Researcher: The target is subunit C of bacterial NADH-quinone oxidoreductase, part of respiratory complex I. We start from an 80-residue minibinder.

Target: MAGSPHPLSVPDVESRLRARFGDEILEVAEQHGHAVASVAPPRYHDLCRFLRDEPGFGCDYCDFTSGVDLGPEVGFEVVTHLHSTQHHHNVRVKVRLPHEDPSLPTVSDLWATCDWHERETAEMFGIRFDGHPQPVKLLLSEPFEGHPLRKDFPLMSREAKPWPGAAEGEEDEDEG

Starting binder: GRVEYGFELLIKDPYGASLIVQFEDGNLIVPLNRNYEDEESLKEAVENAKEIVEEVLEEYPDIDASEFLDEVFDRVLEAR

Modelled complex:
């Protein structure tokens, strides 16, 4: 056993990532004490593997993969947050994709927990995760067409409770 | 940006959740855990996450969707 945790500082994360990936690391920012690294799409899987396997990083746990649709002019952002249970540090990876035919390689081969998050992201936004073993719908029925969280998707019937602000809307004052 | 609409997605077996947030300038998923022990724990986690969303919007009323995801998720992770 290696013993005590050795969390990397954000400058240390940036230095190591740039040494390995050069200019394909587009930006490294700090968010609440951990690094947020933006990477060119062709390097996404390589970066994730490096973060998992490099002993100083040791990111053995993927907390989530998710997406943001920033509109047809800007595109999608895929966000993957990684944690080291050994070192108690986090690294967040971001990659921007065009709105047309968006794809990334799956990282479910690196962390099984990413399987579900990638399916959810694919289903909601239409982002393809290449190599994903079972791209089966999780949330929507098989006859459903489209990707409801794309900004160009018309909203359909909803069953959710509105928030934030729903309780703030004074809806309780008349029911007394 | 402003939140136009929000709702929750709940999954059973195993218990998991995500919050869906639709912003004027973006739509996003805030994923929560997929390993809640029971439905009561899931509901509590969802309510805590919704409180975090409201706190971030109060503190940063002009936040954009990408920054919002970062801020909310950091607080969700910290609260675990």

Where does it sit?

Modeller: On target strands bearing Phe64 to Asp69, Arg92 and Lys94, beside helical Glu120, Met124 and Phe125, and out to Trp163. All structures and binding outcomes here are computational predictions, and none has been measured.

Researcher: The first variant puts leucine in place of Ala65, in the binder's second helix. Alanine grazes the target's Val68 and Leu70.

Modeller: Predicted binding is greatly reduced. Leucine finds no steady partner, the binder shifts, and its Ile29 leaves the target's Met124. The extra bulk may not fit these surroundings.

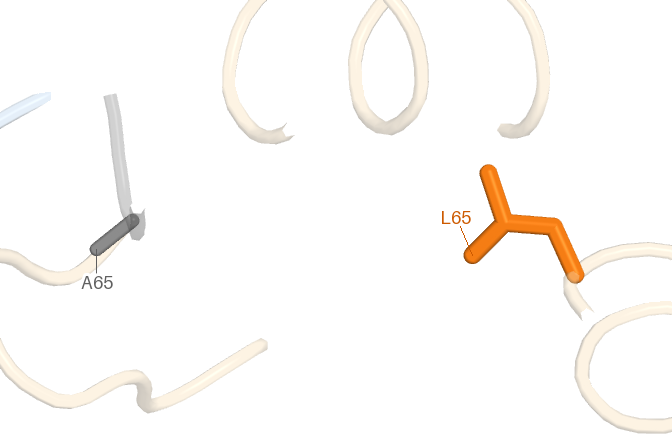
Leucine in place of Ala65, with the old binder overlaid on the new pose and no target residue near enough to draw; close-ups show old side chains gray, new ones orange and target residues blue. The close-ups each come from a single predicted structure, whose polar contacts are dashed; the discussion ignores those that don't recur across predictions.

Researcher: What about glutamate in place of Asp74? That helix residue hydrogen-bonds to the target's Gln31 and His34, touches His32 and forms a salt bridge with Arg92.

Modeller: It is predicted to be highly damaging. Glutamate keeps those partners except Gln31, but the binder moves and loses a backbone bond to the target's Gly67. With charge unchanged, length is the likely problem.

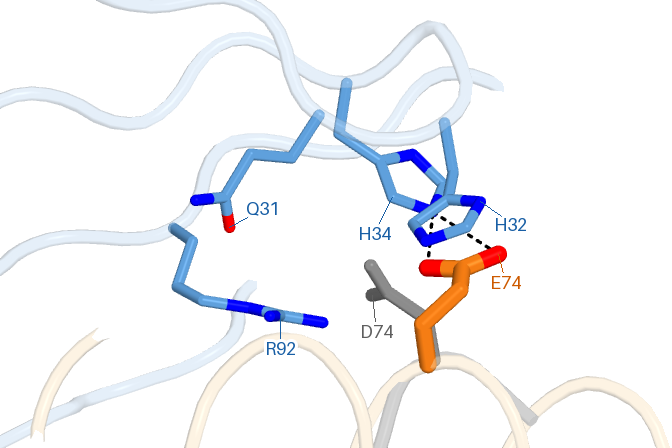
Glutamate in place of Asp74, with target Gln31, His32, His34 and Arg92.

Researcher: And leucine in place of Phe73, which rests on the target's Phe64 from the same helix?

Modeller: That is predicted to diminish binding sharply. No reliable pose emerges. Leucine is hydrophobic too, but probably cannot replace a flat ring against another aromatic.

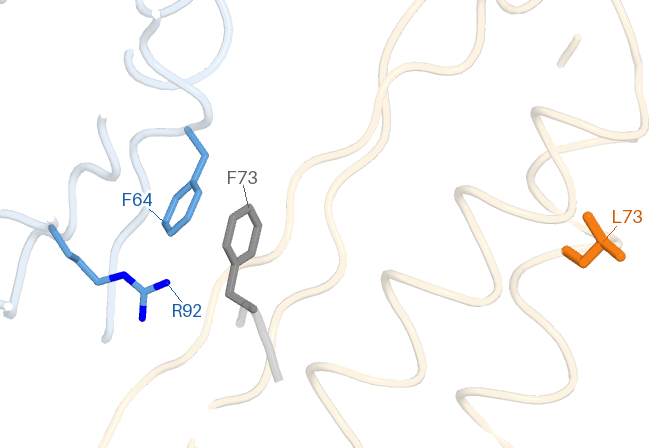
Leucine in place of Phe73, overlaid on the earlier pose, with target Phe64 and Arg92.

Researcher: Next come alanine in place of Glu8, valine in place of Ile11 and alanine in place of Pro31, all in strands. Glu8 has no steady partner, Ile11 touches the target's Trp116 and Leu139, and Pro31 its Phe64 and Ser66.

Modeller: Predicted binding is reduced. The pose changes, and although Ala8 reaches the target's Trp163, Val11 only brushes Leu139 and Ala31 only Glu120. Lost packing is plausibly the cost, though no single substitution can be blamed.

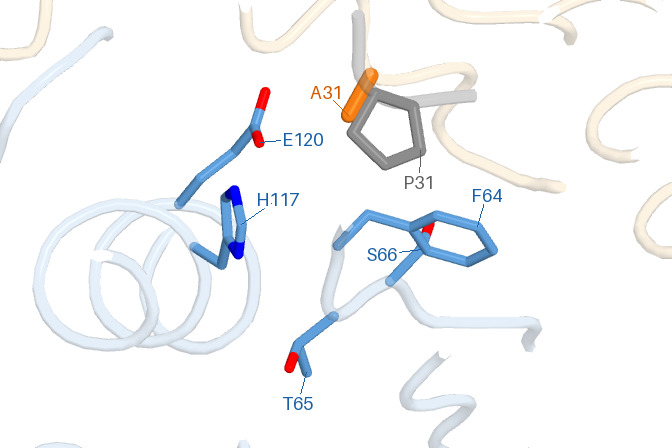
Alanine in place of Pro31, with target Phe64, Ser66, His117 and Glu120.

Researcher: How about proline in place of Val21 and glycine in place of Lys50? From the second strand, valine grazes the target's Trp163; from the first helix, lysine lies against it.

Modeller: The pair is predicted to be severely deleterious, leaving no credible pose. Proline removes a strand's backbone hydrogen-bond donor and glycine loosens helices, so the fold itself may suffer.

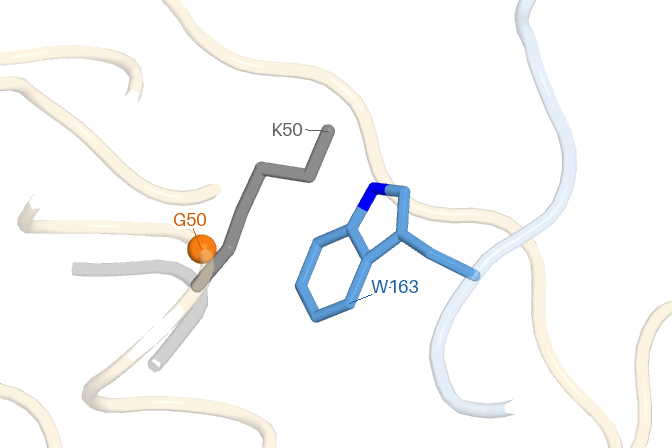
Glycine in place of Lys50, overlaid on the earlier pose, with target Trp163.

Researcher: Now aspartate in place of Glu24, threonine in place of Asp70 and glutamate in place of Asp74. Loop residue Glu24 skims the target's Lys151, Asp70 pairs with its Arg92 and Lys94, and Asp74 has the polar partners described earlier.

Modeller: Predicted binding falls steeply. In a shifted pose, Asp24 has no stable contact, and Thr70 hydrogen-bonds to the target's Gln31 but forms neither salt bridge. Losing that charge probably hurts, though Glu74 alone was already predicted to be damaging.

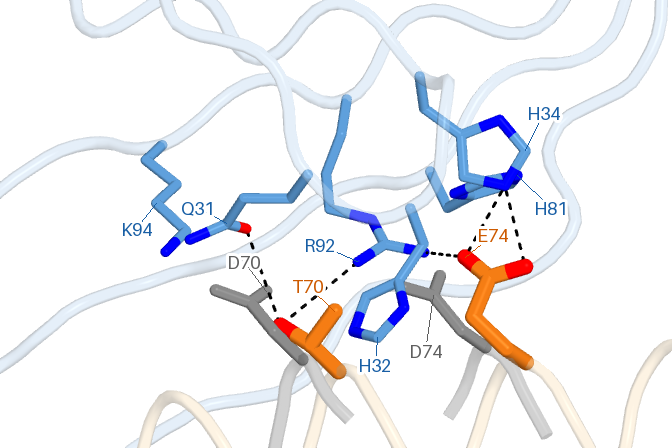
Threonine in place of Asp70 and glutamate in place of Asp74, with target Gln31, His32, His34, Arg92 and Lys94.

Researcher: Consider phenylalanine in place of Ile20, isoleucine in place of Glu24 and leucine in place of Glu54. The originals touch the target's Leu149, Lys151 (lightly) and Pro164, respectively.

Modeller: Together they are predicted to be very damaging. The binder has no convincing placement, so contacts cannot explain why. Crowding by the new ring is one possibility.

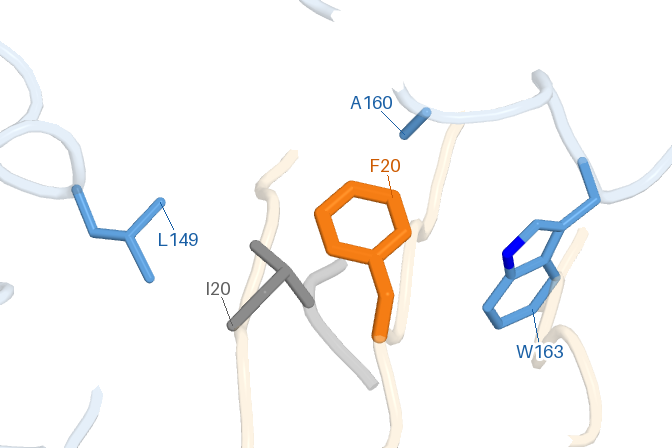
Phenylalanine in place of Ile20, overlaid on the earlier pose, with target Leu149, Ala160 and Trp163.

Researcher: What does lysine in place of Asn27 do? This third-strand residue pairs backbones with the target's Asp69 and hydrogen-bonds to its Leu149 backbone and Lys151.

Modeller: It is predicted to diminish binding greatly, and no dependable pose is found. A long, positive side chain may be crowded here and repelled by the target's Lys151.

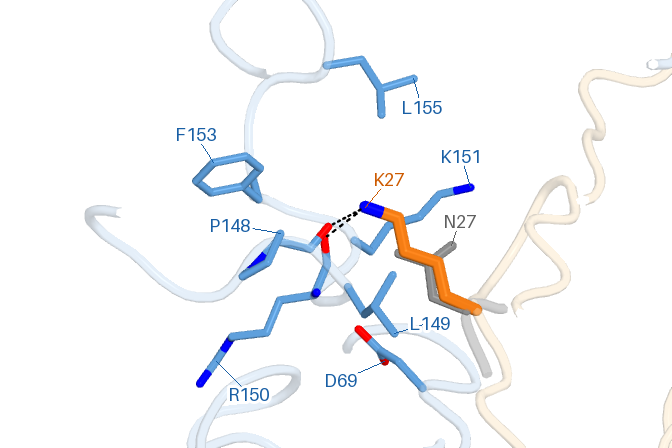
Lysine in place of Asn27, with target Asp69, Leu149, Arg150 and Lys151.

Researcher: Take methionine in place of Phe7, histidine in place of Lys50 and valine in place of Glu54. The originals lie against the target's Ala160, Trp163 and Pro164, respectively.

Modeller: The set is predicted to be neutral and is not kept. None of the replacements holds a steady contact, suggesting that these side chains contributed little at the interface.

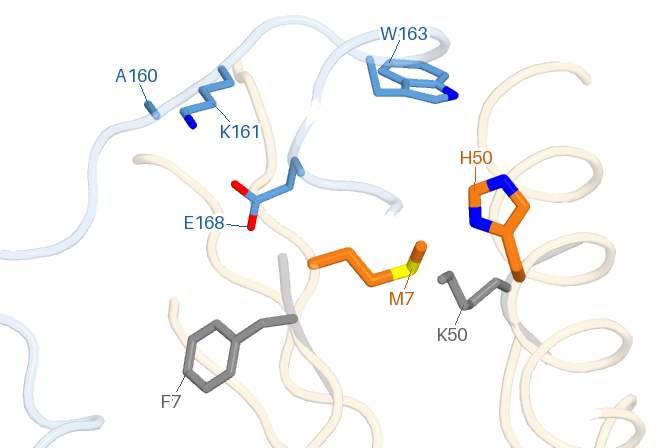
Methionine in place of Phe7 and histidine in place of Lys50, with target Ala160, Lys161 and Trp163.

Researcher: Then asparagine in place of Leu19, phenylalanine in place of Leu28 and alanine in place of Pro31? These strand residues touch the target's Trp163, its Val68, and its Phe64 and Ser66, respectively.

Modeller: Predicted binding is much reduced. All three positions lose contact as the binder moves, and the backbone bond from its Asn27 to the target's Asp69 breaks. Disturbed strand pairing is a likely cause.

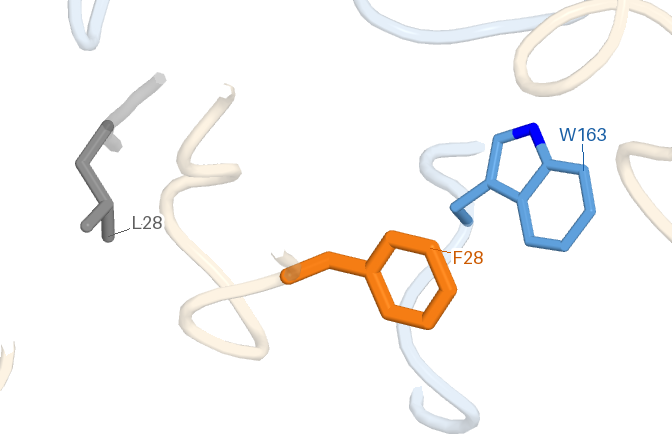
Phenylalanine in place of Leu28, with the old binder overlaid on the new pose and target Trp163 drawn.

Researcher: What about leucine in place of Asp70 and tyrosine in place of Phe73? Aspartate pairs with the target's Arg92 and Lys94, while phenylalanine meets its Phe64.

Modeller: This is predicted to be strongly deleterious. Tyr73 keeps Phe64 and hydrogen-bonds to the target's Asp63, but Leu70 merely leans on Gln31 and Arg92. As with threonine, the missing salt bridges are suspect, although tyrosine could share the blame.

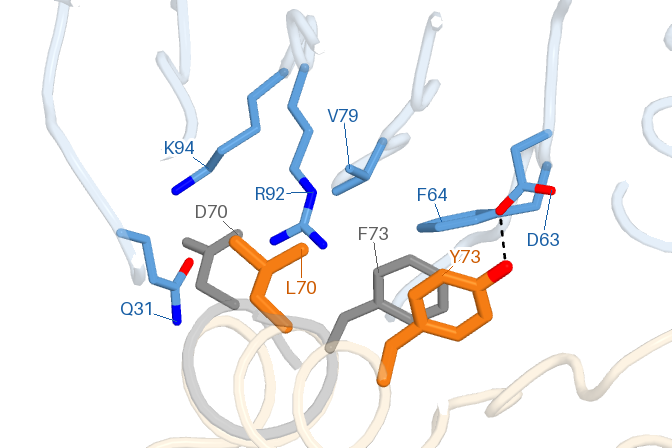
Leucine in place of Asp70 and tyrosine in place of Phe73, with target Gln31, Asp63, Phe64, Arg92 and Lys94.

Researcher: And tyrosine in place of Phe7 with glutamine in place of Leu77? Phe7 touches the target's Ala160, and Leu77, in the second helix, its Asp63 and His81.

Modeller: Predicted binding is essentially unchanged, so the starting design stays. Tyr7 brushes the target's Trp163, and Gln77 keeps only faint contact with leucine's partners. Both positions appear to allow some polarity.

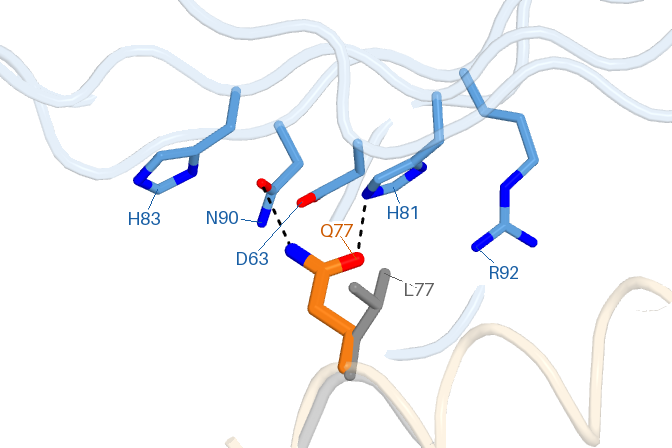
Glutamine in place of Leu77, with target Asp63, His81 and Arg92.

Researcher: Next is serine in place of Asn27 with valine in place of Leu28. Asparagine bonds to the target's Asp69, Leu149 and Lys151, and leucine sits on its Val68.

Modeller: Predicted binding is improved, making this the best design so far, and both substitutions carry forward. Ser27 retains only the backbone bond to Asp69, while Val28 lightly touches the target's Gly67, Val68 and Phe125. Smaller side chains, including strand-favoring valine, may let the strands settle together, though neither substitution is tested alone.

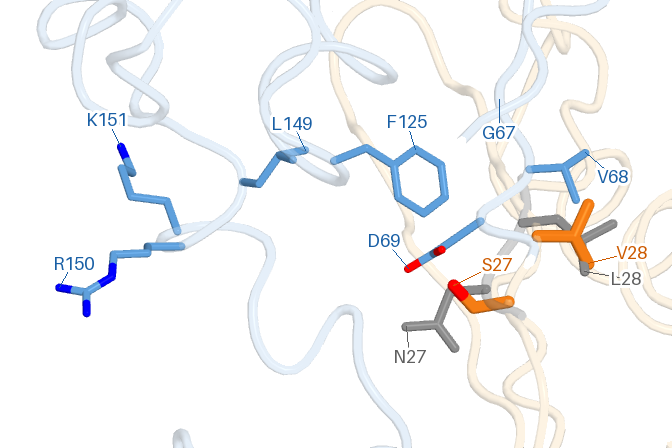
Serine in place of Asn27 and valine in place of Leu28, with target Gly67, Val68, Asp69, Phe125 and Lys151.

Researcher: On that design, what of histidine in place of Leu19 and histidine in place of Glu54? The originals contact the target's Trp163 and Pro164, respectively.

Modeller: They are predicted to be highly damaging. His19 still meets Trp163, His54 loses its partner, and the binder shifts. Since an earlier variant gave up that Pro164 contact at no apparent cost, polarity at position 19 may matter more.

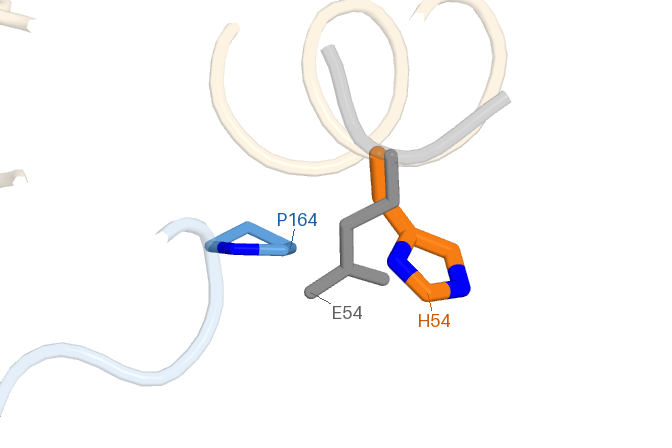
Histidine in place of Glu54, with target Pro164.

Researcher: What about just alanine in place of Phe7? In the best design so far, this first-strand ring touches the target's Met156.

Modeller: It is predicted to boost binding, and Ala7 is kept. Alanine nestles against the target's Ala160, and the binder's Tyr5 reaches Pro162. Removing bulk may let this stretch of target lie more comfortably against the strand.

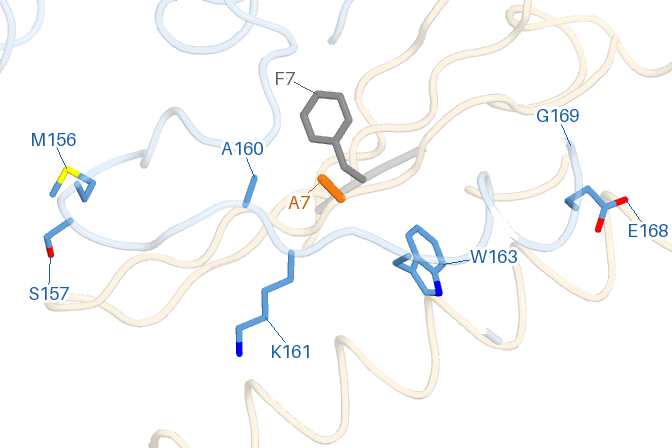
Alanine in place of Phe7, with target Met156, Ala160 and Trp163.

Researcher: Now tryptophan in place of Gln22, tryptophan in place of Ser27 and aspartate in place of Leu77. Gln22 has no steady partner, Ser27 pairs with the target's Asp69 backbone, and Leu77 touches its Asp63 and His81.

Modeller: Predicted binding is sharply reduced. Trp22 finds no partner, and Trp27 adds packing on the target's Leu149 to Lys151, but the pose shifts. Asp77 sits near the target's like-charged Asp63. Repulsion and bulk could both contribute.

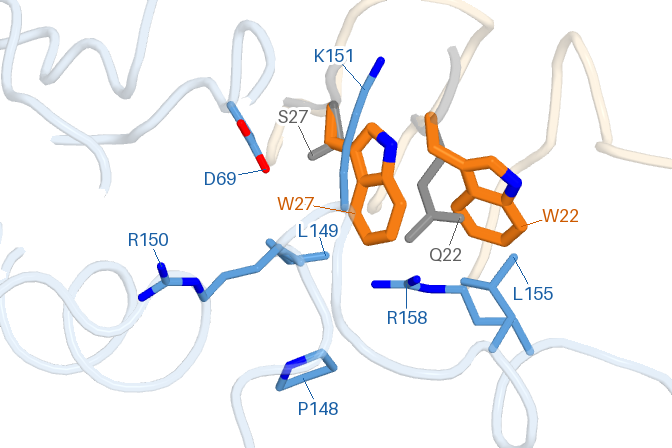
Tryptophans in place of Gln22 and Ser27, with target Asp69, Leu149, Arg150 and Lys151.

Researcher: How about threonine in place of Glu4, tryptophan in place of Leu10 and isoleucine in place of Gln22? Of these strand residues, only Glu4 even grazes the target, at Ala166.

Modeller: They are predicted to be tolerated, without gain, and are not retained. Thr4 has no steady contact, Trp10 skims the target's Leu139 and Ile22 meets its Leu149. These contacts may be too peripheral to matter.

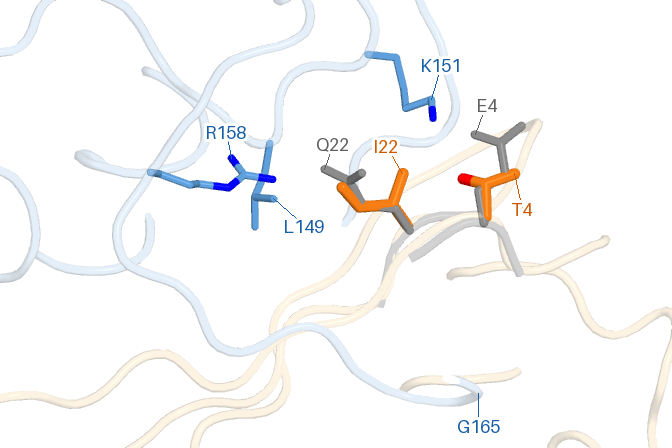
Threonine in place of Glu4 and isoleucine in place of Gln22, with target Leu149, Lys151, Arg158 and Gly165.

Researcher: Take isoleucine in place of Leu10, leucine in place of Ile29 and leucine in place of Ala65. Leu10 has no steady partner, and Ala65 grazes the target's Val68 and Leu70. Ile29 bonds through its backbone to the target's Ser66 and Gly67 and lies against Glu120, Met124 and Phe125.

Modeller: The combination is predicted to be advantageous, and all three stay. Leu29 keeps isoleucine's partners, Ile10 has none, and Leu65 brushes the target's Val68 to Leu70. Elsewhere, the binder's Arg34 gains the target's His117. These modest changes do not clearly explain the gain. Leu65 alone was predicted to be very damaging in the starting design, so its effect seems to depend on the other substitutions.

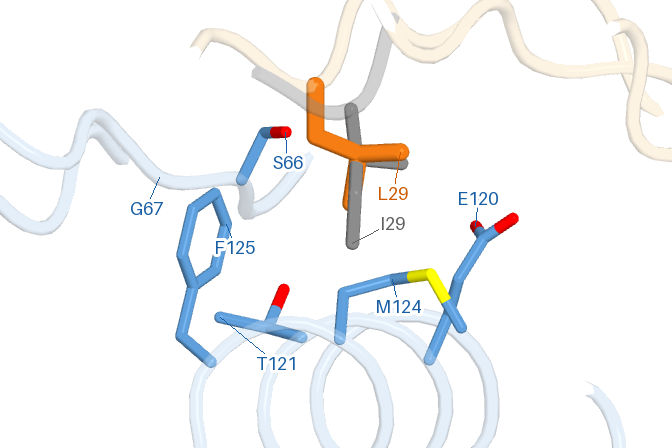
Leucine in place of Ile29, with target Ser66, Gly67, Glu120, Met124 and Phe125.

Researcher: Which design is best overall?

Modeller: That last one, carrying Ala7, Ile10, Ser27, Val28, Leu29 and Leu65. Its interface is confidently modelled, and predicted binding is greatly improved over the start.

Final binder: GRVEYGAELIIKDPYGASLIVQFEDGSVLVPLNRNYEDEESLKEAVENAKEIVEEVLEEYPDIDLSEFLDEVFDRVLEAR

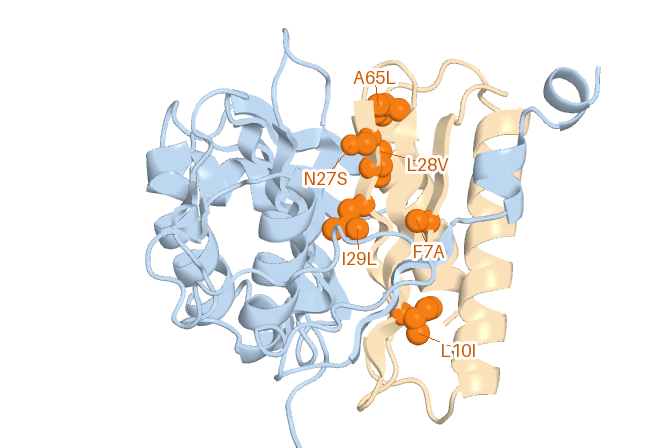
The final complex, with the target pale blue, the binder pale orange and side chains that differ from the start as orange spheres.

Researcher: So what does this target want from a binder?

Modeller: The predictions favor a strand whose positions 27 and 29 bond through the backbone to the target's Ser66, Gly67 and Asp69. They favor compact residues at binder positions 27 and 28, and an aliphatic one at 29 against the target's Met124 and Phe125. The binder's Pro31 and Phe73 cover the target's Phe64, its Leu19 and Val21 meet Trp163, and alanine suits position 7. On the second helix, they favor aspartates at 70 and 74, facing the target's Arg92, Lys94 and His34.

They disfavor lysine at binder position 27, glutamate at 74 and leucine at 73. Less certainly, because these came in combinations, they argue against losing the charge at 70, a polar residue at 19, bulky rings at 27 or 28, an acid at 77, and proline or glycine inside strands and helices.